# Substitutions in a minibinder against a But2 domain protein

A tyrosine projects from a strand of the target, with a tryptophan and a lysine nearby, offering a binder both an aromatic face and a hydroxyl. The target is the ubiquitin 3 binding protein But2 C-terminal domain-containing protein from Sclerotiniaceae, possibly just one domain of it.

Target sequence: MLSKTSTFALVAAIGLTSAAPTPAGGSSAPMSCAALWPGVLEDIWEGKPQHIAYNTLSQEASDPSQGHFGMGATWNGTAWTSREYTYASFDIPADAKNCALWSSFPASKNDYEAIQGPLNPQVQTFSPSTTLDSSDLTFWDVFPVGSAPNVEEFASTTLIAGQKTYIGPFDCSSASKAEFIVGIANMTGPNENEASVYQFRVNNTAPRHYGLVVTYGTQICLPNF

Starting binder, with 63 residues in two helices: NEEYLERLIRRFEQSLKRFLELQEMLAASSNPEDREELEEMIETLYERMMEIVEKIIEFLESQ

In silico complex, binder last:
């Protein structure tokens, strides 16, 4: 797996700081950049694997905390368990171009609806590899027992509390919907655990819009929120 | 173990890709507020990449 070439590439990347350019300011035609918020947010839990999620953005959800975005995992001494993921989907305008996924989480723990663990966890984002039915979604629909998950990794990122996190670009030119499943990344390995319990829950409804956002426009662009 | 090192390498490679993409965004941006925000994001990402490199070096030295 690890070759001398891979190790060399890593060492060469260390030198990028001294070569990191002072970016030239560009002058070009006016840019357009639009931000999209999720149309569907649903929680799925490993501990309740057959529980059918519902869209927390729905008006039928009369809970004042509706519009949740949550992630969680518990270390049991040998593995991360009790995982919580958020399924998120976005309605993509037909003419959208240069789509990108971003996240935003509060700088202060006081602005979370629920939080355990240090800020800035490693986060894993998946895309579905098969059709998922958001009206009838369970944890086992995404992570079935005894078979490959119905998702593929889209990105793995360090969440930076109080900053926008660039998760990655995606092709939206022929899709009317973009779907993502997000959670705490697998962090098993020597000395990686900073805490044994992670729980992050934020409000995605206006005006805060924490969680995920999609941008599209004339080029990949920084969301304004 | 070797799975741990593979994860670190993958995290570094993904971070490097995003770092370069943010640099391209910065080069294309003329809005001063966007440029400042992008510069902060690039700096933070670089710091996280160096932490990964330190972990990789530590692991290799422990072998």
């Amino acid at each position: 797996m690890l070759s001398k070439t891979s190790t060399f590439a890593l060492v060469a990347a260390i030198g990028l700081t001294s070569a990191a350019p002072t970016p030239a300011g560009g002058s070009s035609a006016p840019m357009s950049c639009a931000a999209l918020w999720p149309g569907v947010l649903e929680d799925i839990w490993e501990g309740k694997p057959q529980h059918i999620a519902y869209n927390t953005l729905s008006q039928e959800a009369s809970d004042p905390s509706q519009g949740h975005f949550g992630m969680g995992a518990t270390w049991n001494g040998t593995a991360w368990t009790s995982r919580e993921y958020t399924y998120a989907s976005f309605d993509i305008p037909a003419d959208a171009k240069n789509c990108a996924l971003w996240s935003s989480f509060p700088a202060s723990k006081n602005d979370y609806e629920a939080i355990q663990g240090p800020l800035n966890p490693q986060v894993q984002t998946f895309s579905p590899s098969t059709t998922l039915d958001s009206s009838d979604l369970t944890f086992w629909d995404v992570f079935p027992v005894g078979s490959a998950p119905n998702v593929e990794e889209f990105a793995s990122t360090t969440l930076i509390a109080g900053q926008k996190t660039y998760i990655g670009p995606f092709d939206c030119s022929s899709a009317s919907k973009a779907e993502f499943i997000v959670g705490i990344a697998n962090m098993t390995g020597p000395n990686e655990n900073e805490a044994s319990v992670y729980q992050f829950r934020v409000n995605n409804t206006a005006p805060r819009h924490y969680g995920l956002v999609v941008t599209y426009g004339t080029q990949i662009c920084l969301p304004n929120f | 173990n070797e799975e741990y090192l593979e994860r670190l390498i993958r995290r570094f490679e993904q971070s490097l890709k995003r770092f370069l993409e943010l640099q391209e965004m910065l080069a294309a941006s003329s809005n001063p507020e966007d440029r400042e925000e992008l510069e902060e994001m690039i700096e933070t990402l670089y710091e996280r990449m160096m932490e990964i490199v330190e972990k990789i070096i530590e692991f290799l030295e422990s072998q």

All structures here are computed, and every outcome comes from a computational assessment of the interface, not an experiment.

The projecting tyrosine is target Tyr166, and the binder's first helix meets it with Arg18, Glu21, Leu22 and Met25. The second helix runs past target Leu222, Lys164, Gln163 and Ile160. Each trial makes substitutions in the parent sequence, meaning the best binder so far.

1. Asp34Ser is strongly disfavored by the calculation. Asp34, early in the binder's second helix, rests against target Leu222, and with serine there the binder has no reliable placement. The carboxylate may matter for more than that contact, since negative charge often stabilizes the start of a helix.

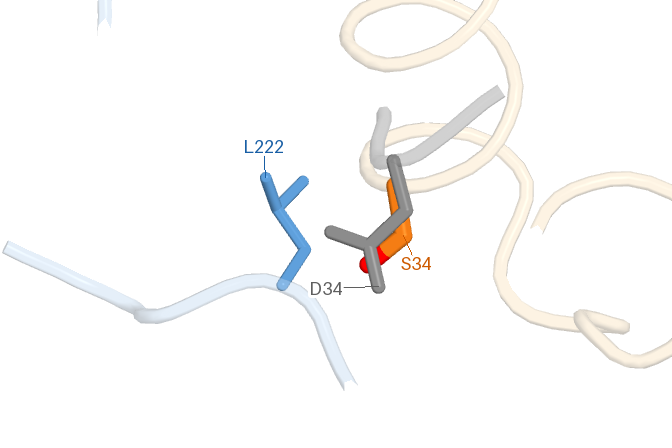
Asp34Ser beside target Leu222, with the old side chain in gray, the new one in orange and the target residue in blue. Only one of the repeated predictions is pictured each time, with dashes for its possible hydrogen bonds; the text goes by what most predictions agree on, which may be fewer bonds.

2. With Asp34Leu, computed binding goes down sharply. Leucine looks like a natural partner for target Leu222, yet no convincing complex emerges, so hydrophobicity apparently cannot replace the aspartate.

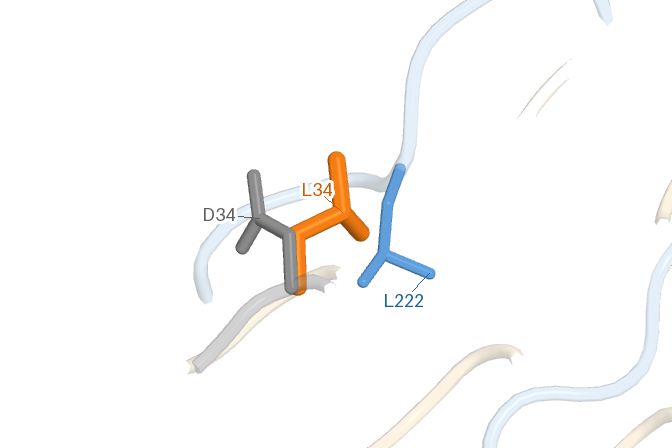
Asp34Leu beside target Leu222.

3. Tyr46Asp is predicted to be neutral. This second-helix tyrosine only grazes target Ile14, and aspartate finds no lasting partner, so there is probably little to lose. The parent sequence keeps tyrosine.

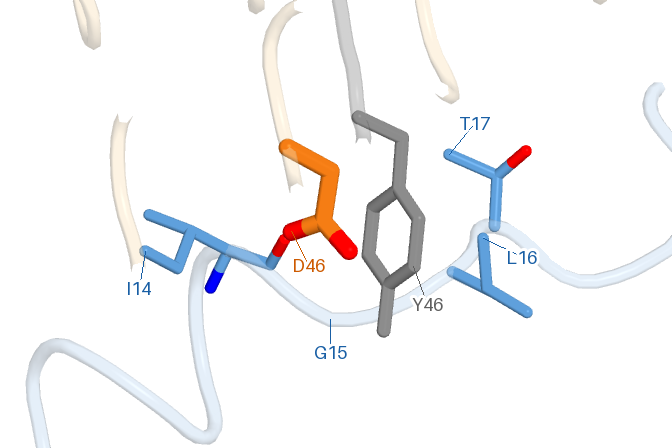
Tyr46Asp with target Ile14, Gly15, Leu16 and Thr17.

4. Asp34Trp is expected to hurt badly. Once more, the contact with target Leu222 gives way to an uncertain placement. Small polar, aliphatic and aromatic replacements all fare alike, which points to the loss of aspartate as the likely cause.

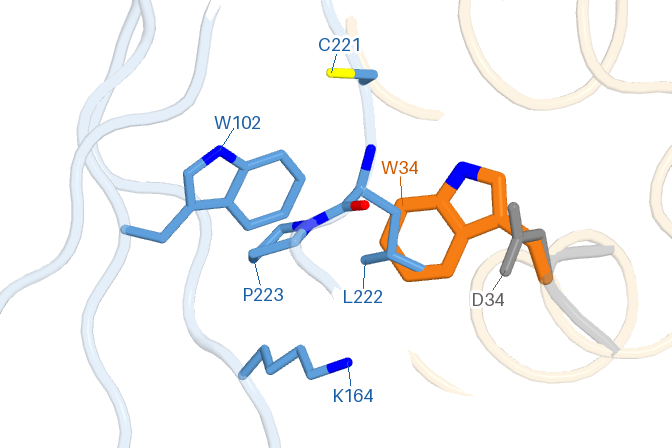
Asp34Trp with target Trp102, Lys164 and Leu222.

5. Arg7Phe is predicted to be highly deleterious. On the binder's first helix, Arg7 brushes the target loop of Asn186, Met187 and Thr188; with phenylalanine, the model cannot settle on a binding mode. Such light contacts do not explain so large a loss.

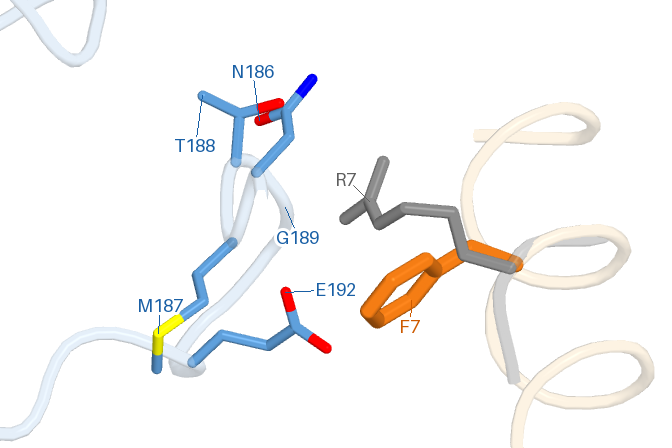
Arg7Phe with target Asn186, Met187, Thr188 and Glu192.

6. Arg7Tyr with Met41Ile is expected to enhance affinity greatly, and both enter the parent sequence. Binder Tyr7 lies against target Met187, which arginine hardly reached, and aromatic rings generally pair well with methionine. On the second helix, binder Ile41 keeps target Lys164 but gives up methionine's contacts with target Trp102 and Leu222, while binder Met50 leaves target Ile14. Neither substitution is tested alone. Given the phenylalanine result, a ring at position 7 seems insufficient: the hydroxyl, the isoleucine or their combination could be responsible.

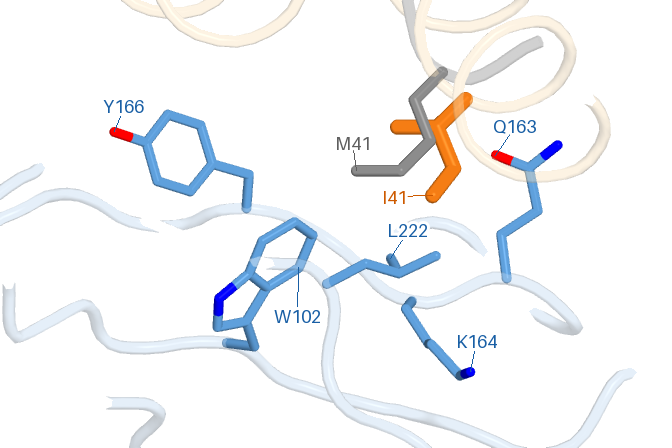
Met41Ile with target Trp102, Lys164, Tyr166 and Leu222.

7. Thr44Ser is expected to reduce affinity. Midway along the second helix, threonine hydrogen-bonds to target Gln163 and nestles against both that residue and target Ile160. Serine keeps the bond but loses the packing, and the binder shifts. New contacts from binder Tyr4 to target Thr188 and from binder Arg18 to target Ile167 do not compensate, suggesting that threonine's methyl helps seat the helix.

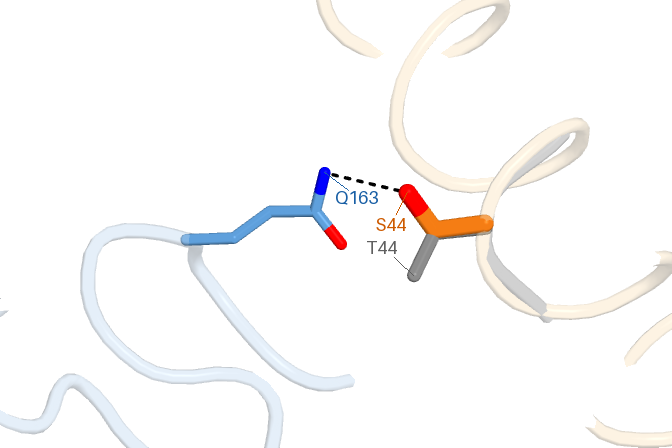
Thr44Ser beside target Gln163.

8. For Arg18Leu with Ala28Tyr, computed binding falls steeply. In the parent's first helix, Arg18 lies along target Tyr166 and Gly168, and Ala28 just reaches target Gln219. The variant has no dependable docking position. Losing a long polar side chain beside the strand or adding bulk at the helix end could each account for this.

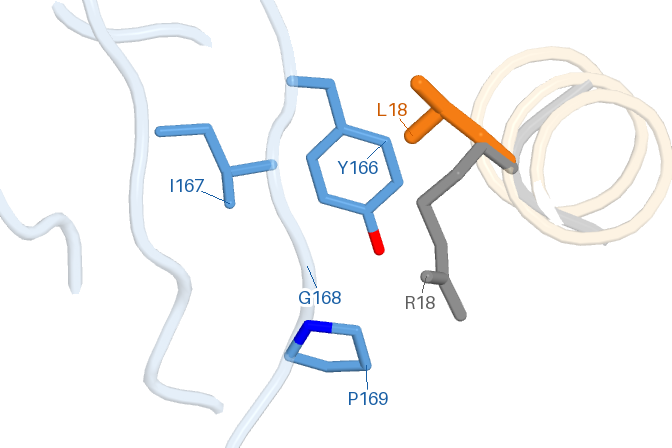
Arg18Leu with target Tyr166, Ile167, Gly168 and Pro169.

9. Thr44Ser with Tyr46Phe is heavily disfavored by the calculation. Serine again retains only the hydrogen bond to target Gln163, and the binder slides. The loss exceeds that of serine alone, implicating binder Phe46 in this pairing. The contacts do not say why: neither ring holds onto the target, and aspartate was tolerated here in the starting design.

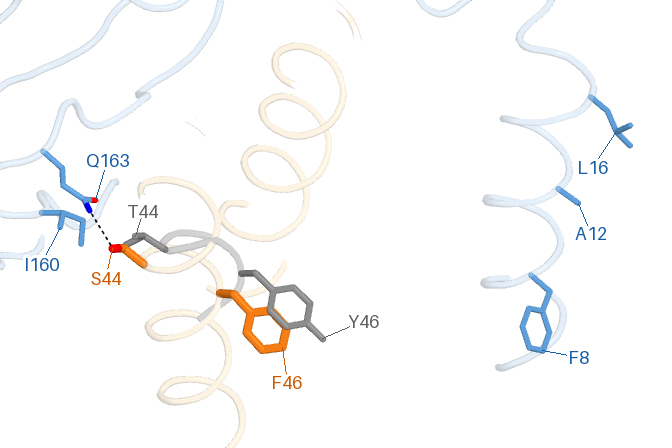
Thr44Ser and Tyr46Phe with target Phe8, Ala12, Leu16, Ile160 and Gln163.

10. Met25His with Ala28Thr is expected to reduce affinity severely. Binder Met25 sits among target Trp102, Tyr166, Ile220 and Cys221, while binder Ala28 skims target Gln219. The variant docks differently, with neither new residue engaged. A flexible, nonpolar methionine plausibly suits this hydrophobic patch better than a polar imidazole, though threonine may share the blame.

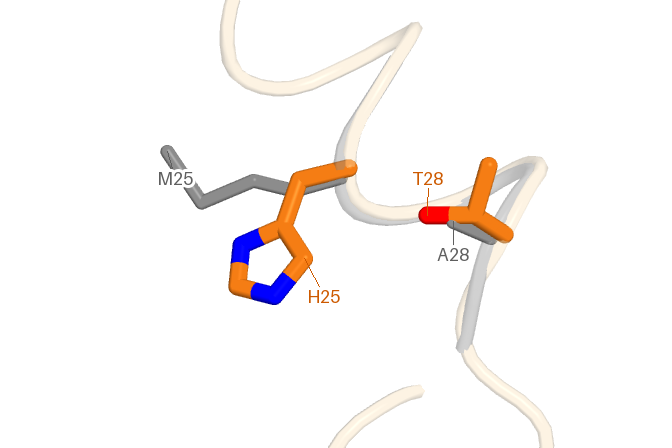
Met25His and Ala28Thr, with no target residue near enough to draw.

11. Glu21Gln with Leu22Val sends computed binding far down. Both original residues lean on target Tyr166, and the glutamate also hydrogen-bonds to it and touches target Pro169. Afterwards, no well-defined complex is found. Glutamine is a weaker acceptor than glutamate, and valine is shorter and less suited to helices than leucine, so either could contribute.

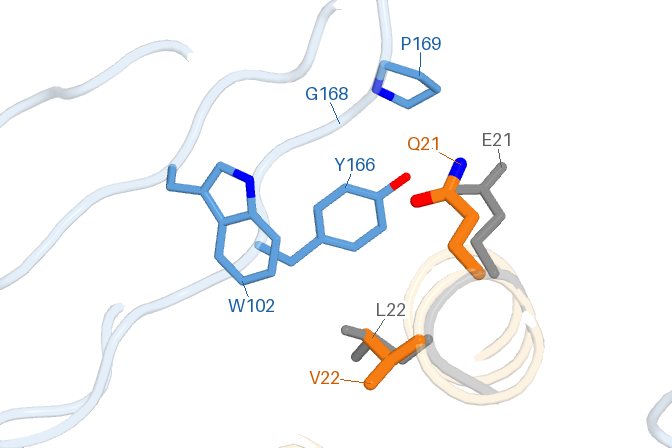
Glu21Gln and Leu22Val with target Trp102, Tyr166 and Pro169.

12. Leu22Glu with Glu61Phe is predicted to be strongly deleterious. The binder adopts another orientation, and its residue 22 loses target Tyr166. Position 61, near the end of the second helix, has no stable partner before or after. A charge placed against the aromatic patch is therefore the likelier cause, although it is not isolated.

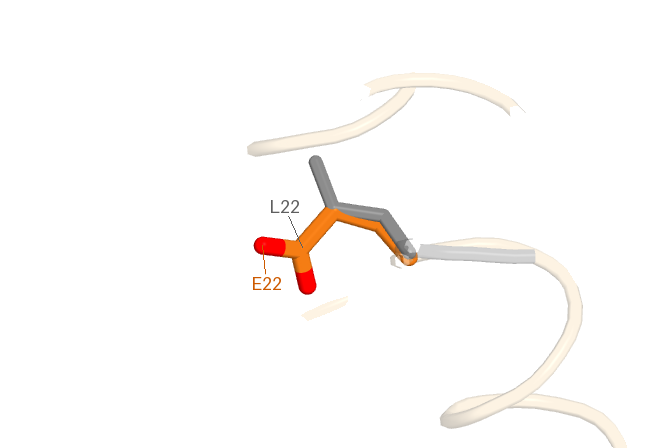
Leu22Glu, with no target residue within drawing range.

13. Glu21Asp is predicted to be beneficial and joins the parent sequence. Aspartate preserves the hydrogen bond and packing with target Tyr166 while releasing target Pro169, and binder Arg18 gains a hydrogen bond to target Thr157. The same charge on a shorter side chain may let the first helix sit more comfortably against the strands.

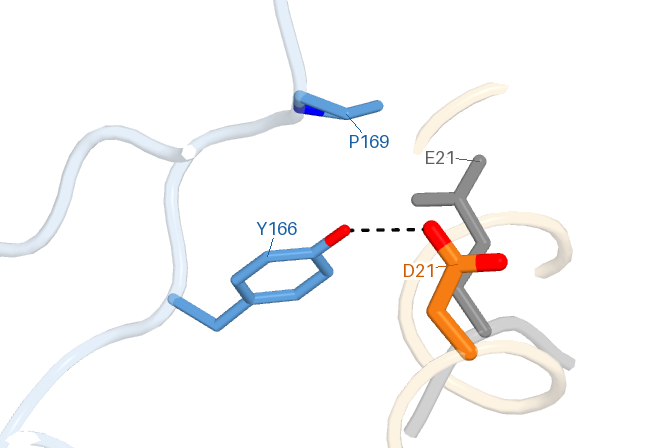
Glu21Asp with target Tyr166 and Pro169.

14. Ser29Glu with Lys55Ala leaves computed binding essentially unchanged, and neither is kept. In the binder's connecting loop, Glu29 makes glancing contact with target Met31, where serine had no steady partner. On the second helix, alanine removes a salt bridge to target Glu192. That bridge may be worth little, or the two effects may cancel.

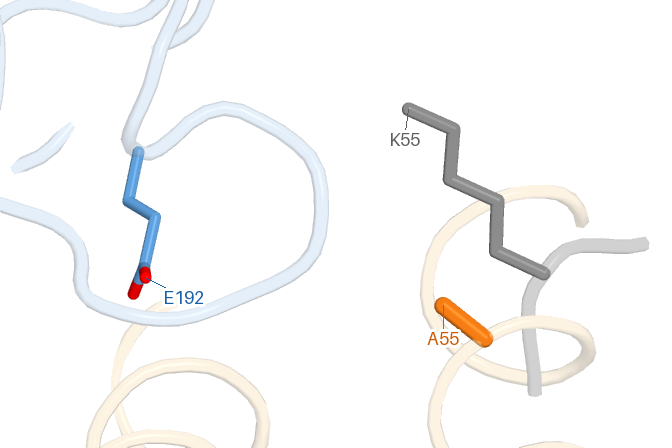
Lys55Ala beside target Glu192.

15. Leu38Ala with Ile57Val is expected to hurt greatly. Toward opposite ends of the binder's second helix, Leu38 meets target Leu222, and Ile57 meets target Thr7 and Val11. With both trimmed, the binder cannot be placed reliably. Lost hydrophobic packing is a reasonable explanation, but its share at each site is unknown.

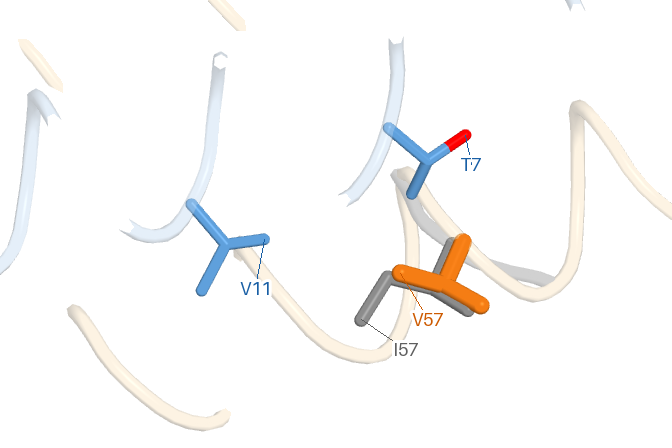
Ile57Val with target Thr7 and Val11.

16. Ile57Met is neither favored nor disfavored by the calculation, so isoleucine stays. Methionine lets go of target Thr7 and Val11, and binder Arg11 loses its salt bridge to target Glu192. These contacts appear dispensable, which casts some suspicion on Leu38Ala in the previous trial.

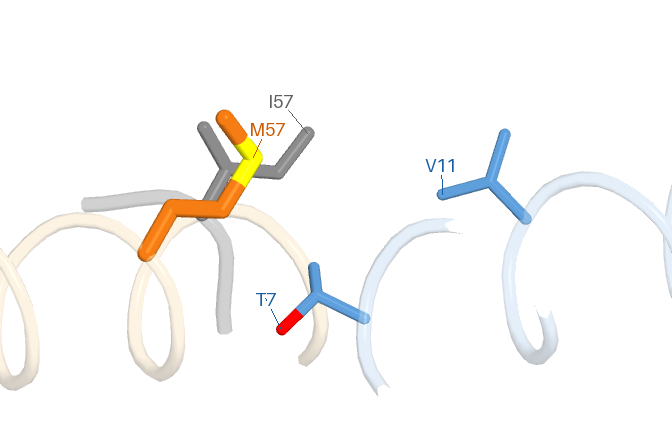
Ile57Met with target Thr7 and Val11.

17. Phe12Tyr with Ser15Ala is predicted to be neutral and is not carried forward. The binder moves somewhat, but neither first-helix position engages the target consistently in either version, which may be why adding one hydroxyl and removing another matters little.

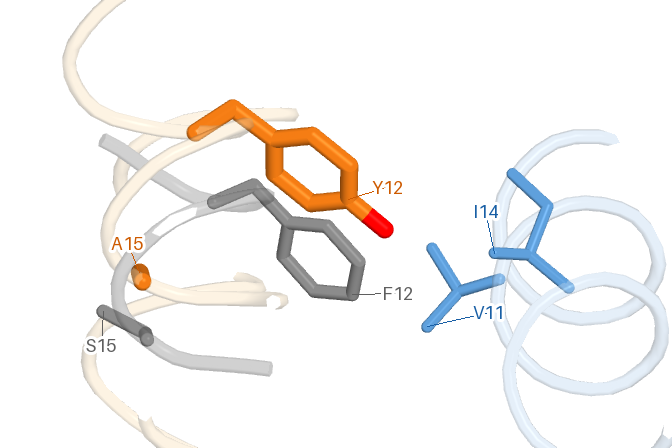
Phe12Tyr and Ser15Ala with target Val11 and Ile14.

The best design is that of trial 13, carrying Arg7Tyr, Glu21Asp and Met41Ile. Its interface is confidently modelled, and its computed binding is far better than that of the starting design.

Final sequence: NEEYLEYLIRRFEQSLKRFLDLQEMLAASSNPEDREELEEIIETLYERMMEIVEKIIEFLESQ

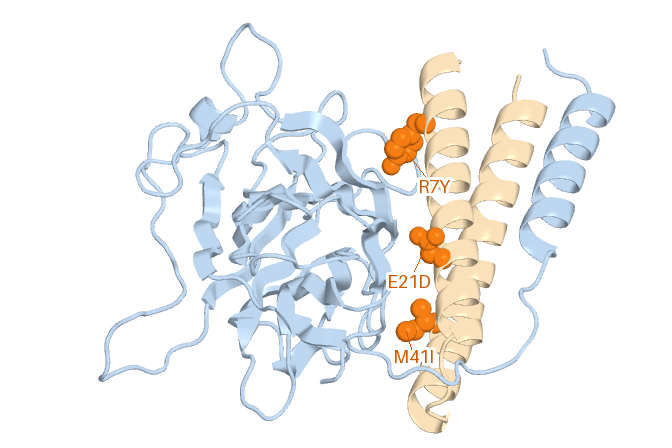
The final complex, with the target in pale blue, the binder in pale orange and the side chains of binder Tyr7, Asp21 and Ile41 as orange spheres.

Against this target, the predictions favor a binder that surrounds target Tyr166 with both polar and nonpolar partners. On the binder's first helix, that means a short acid at 21, hydrophobic side chains at 22 and 25, and arginine at 18 to reach target Thr157 and the nearby strand backbone, although the evidence for 18, 22 and 25 comes from paired substitutions. Binder Tyr7, against target Met187, is favored in combination with binder Ile41. On the second helix, the predictions favor aspartate at 34 and probably leucine at 38 beside target Leu222, with threonine at 44 supplying a hydroxyl and a methyl to target Gln163 and Ile160.

The calculations argue against replacing binder Asp34, introducing phenylalanine alone at 7, or shortening 44 to serine, especially alongside phenylalanine at 46. They also disfavor the pairs that shrink binder residue 22 or 38, or make 22 or 25 polar. The changes tried at binder positions 12, 15, 29 and 55, like methionine at 57, bring neither a predicted gain nor a predicted loss.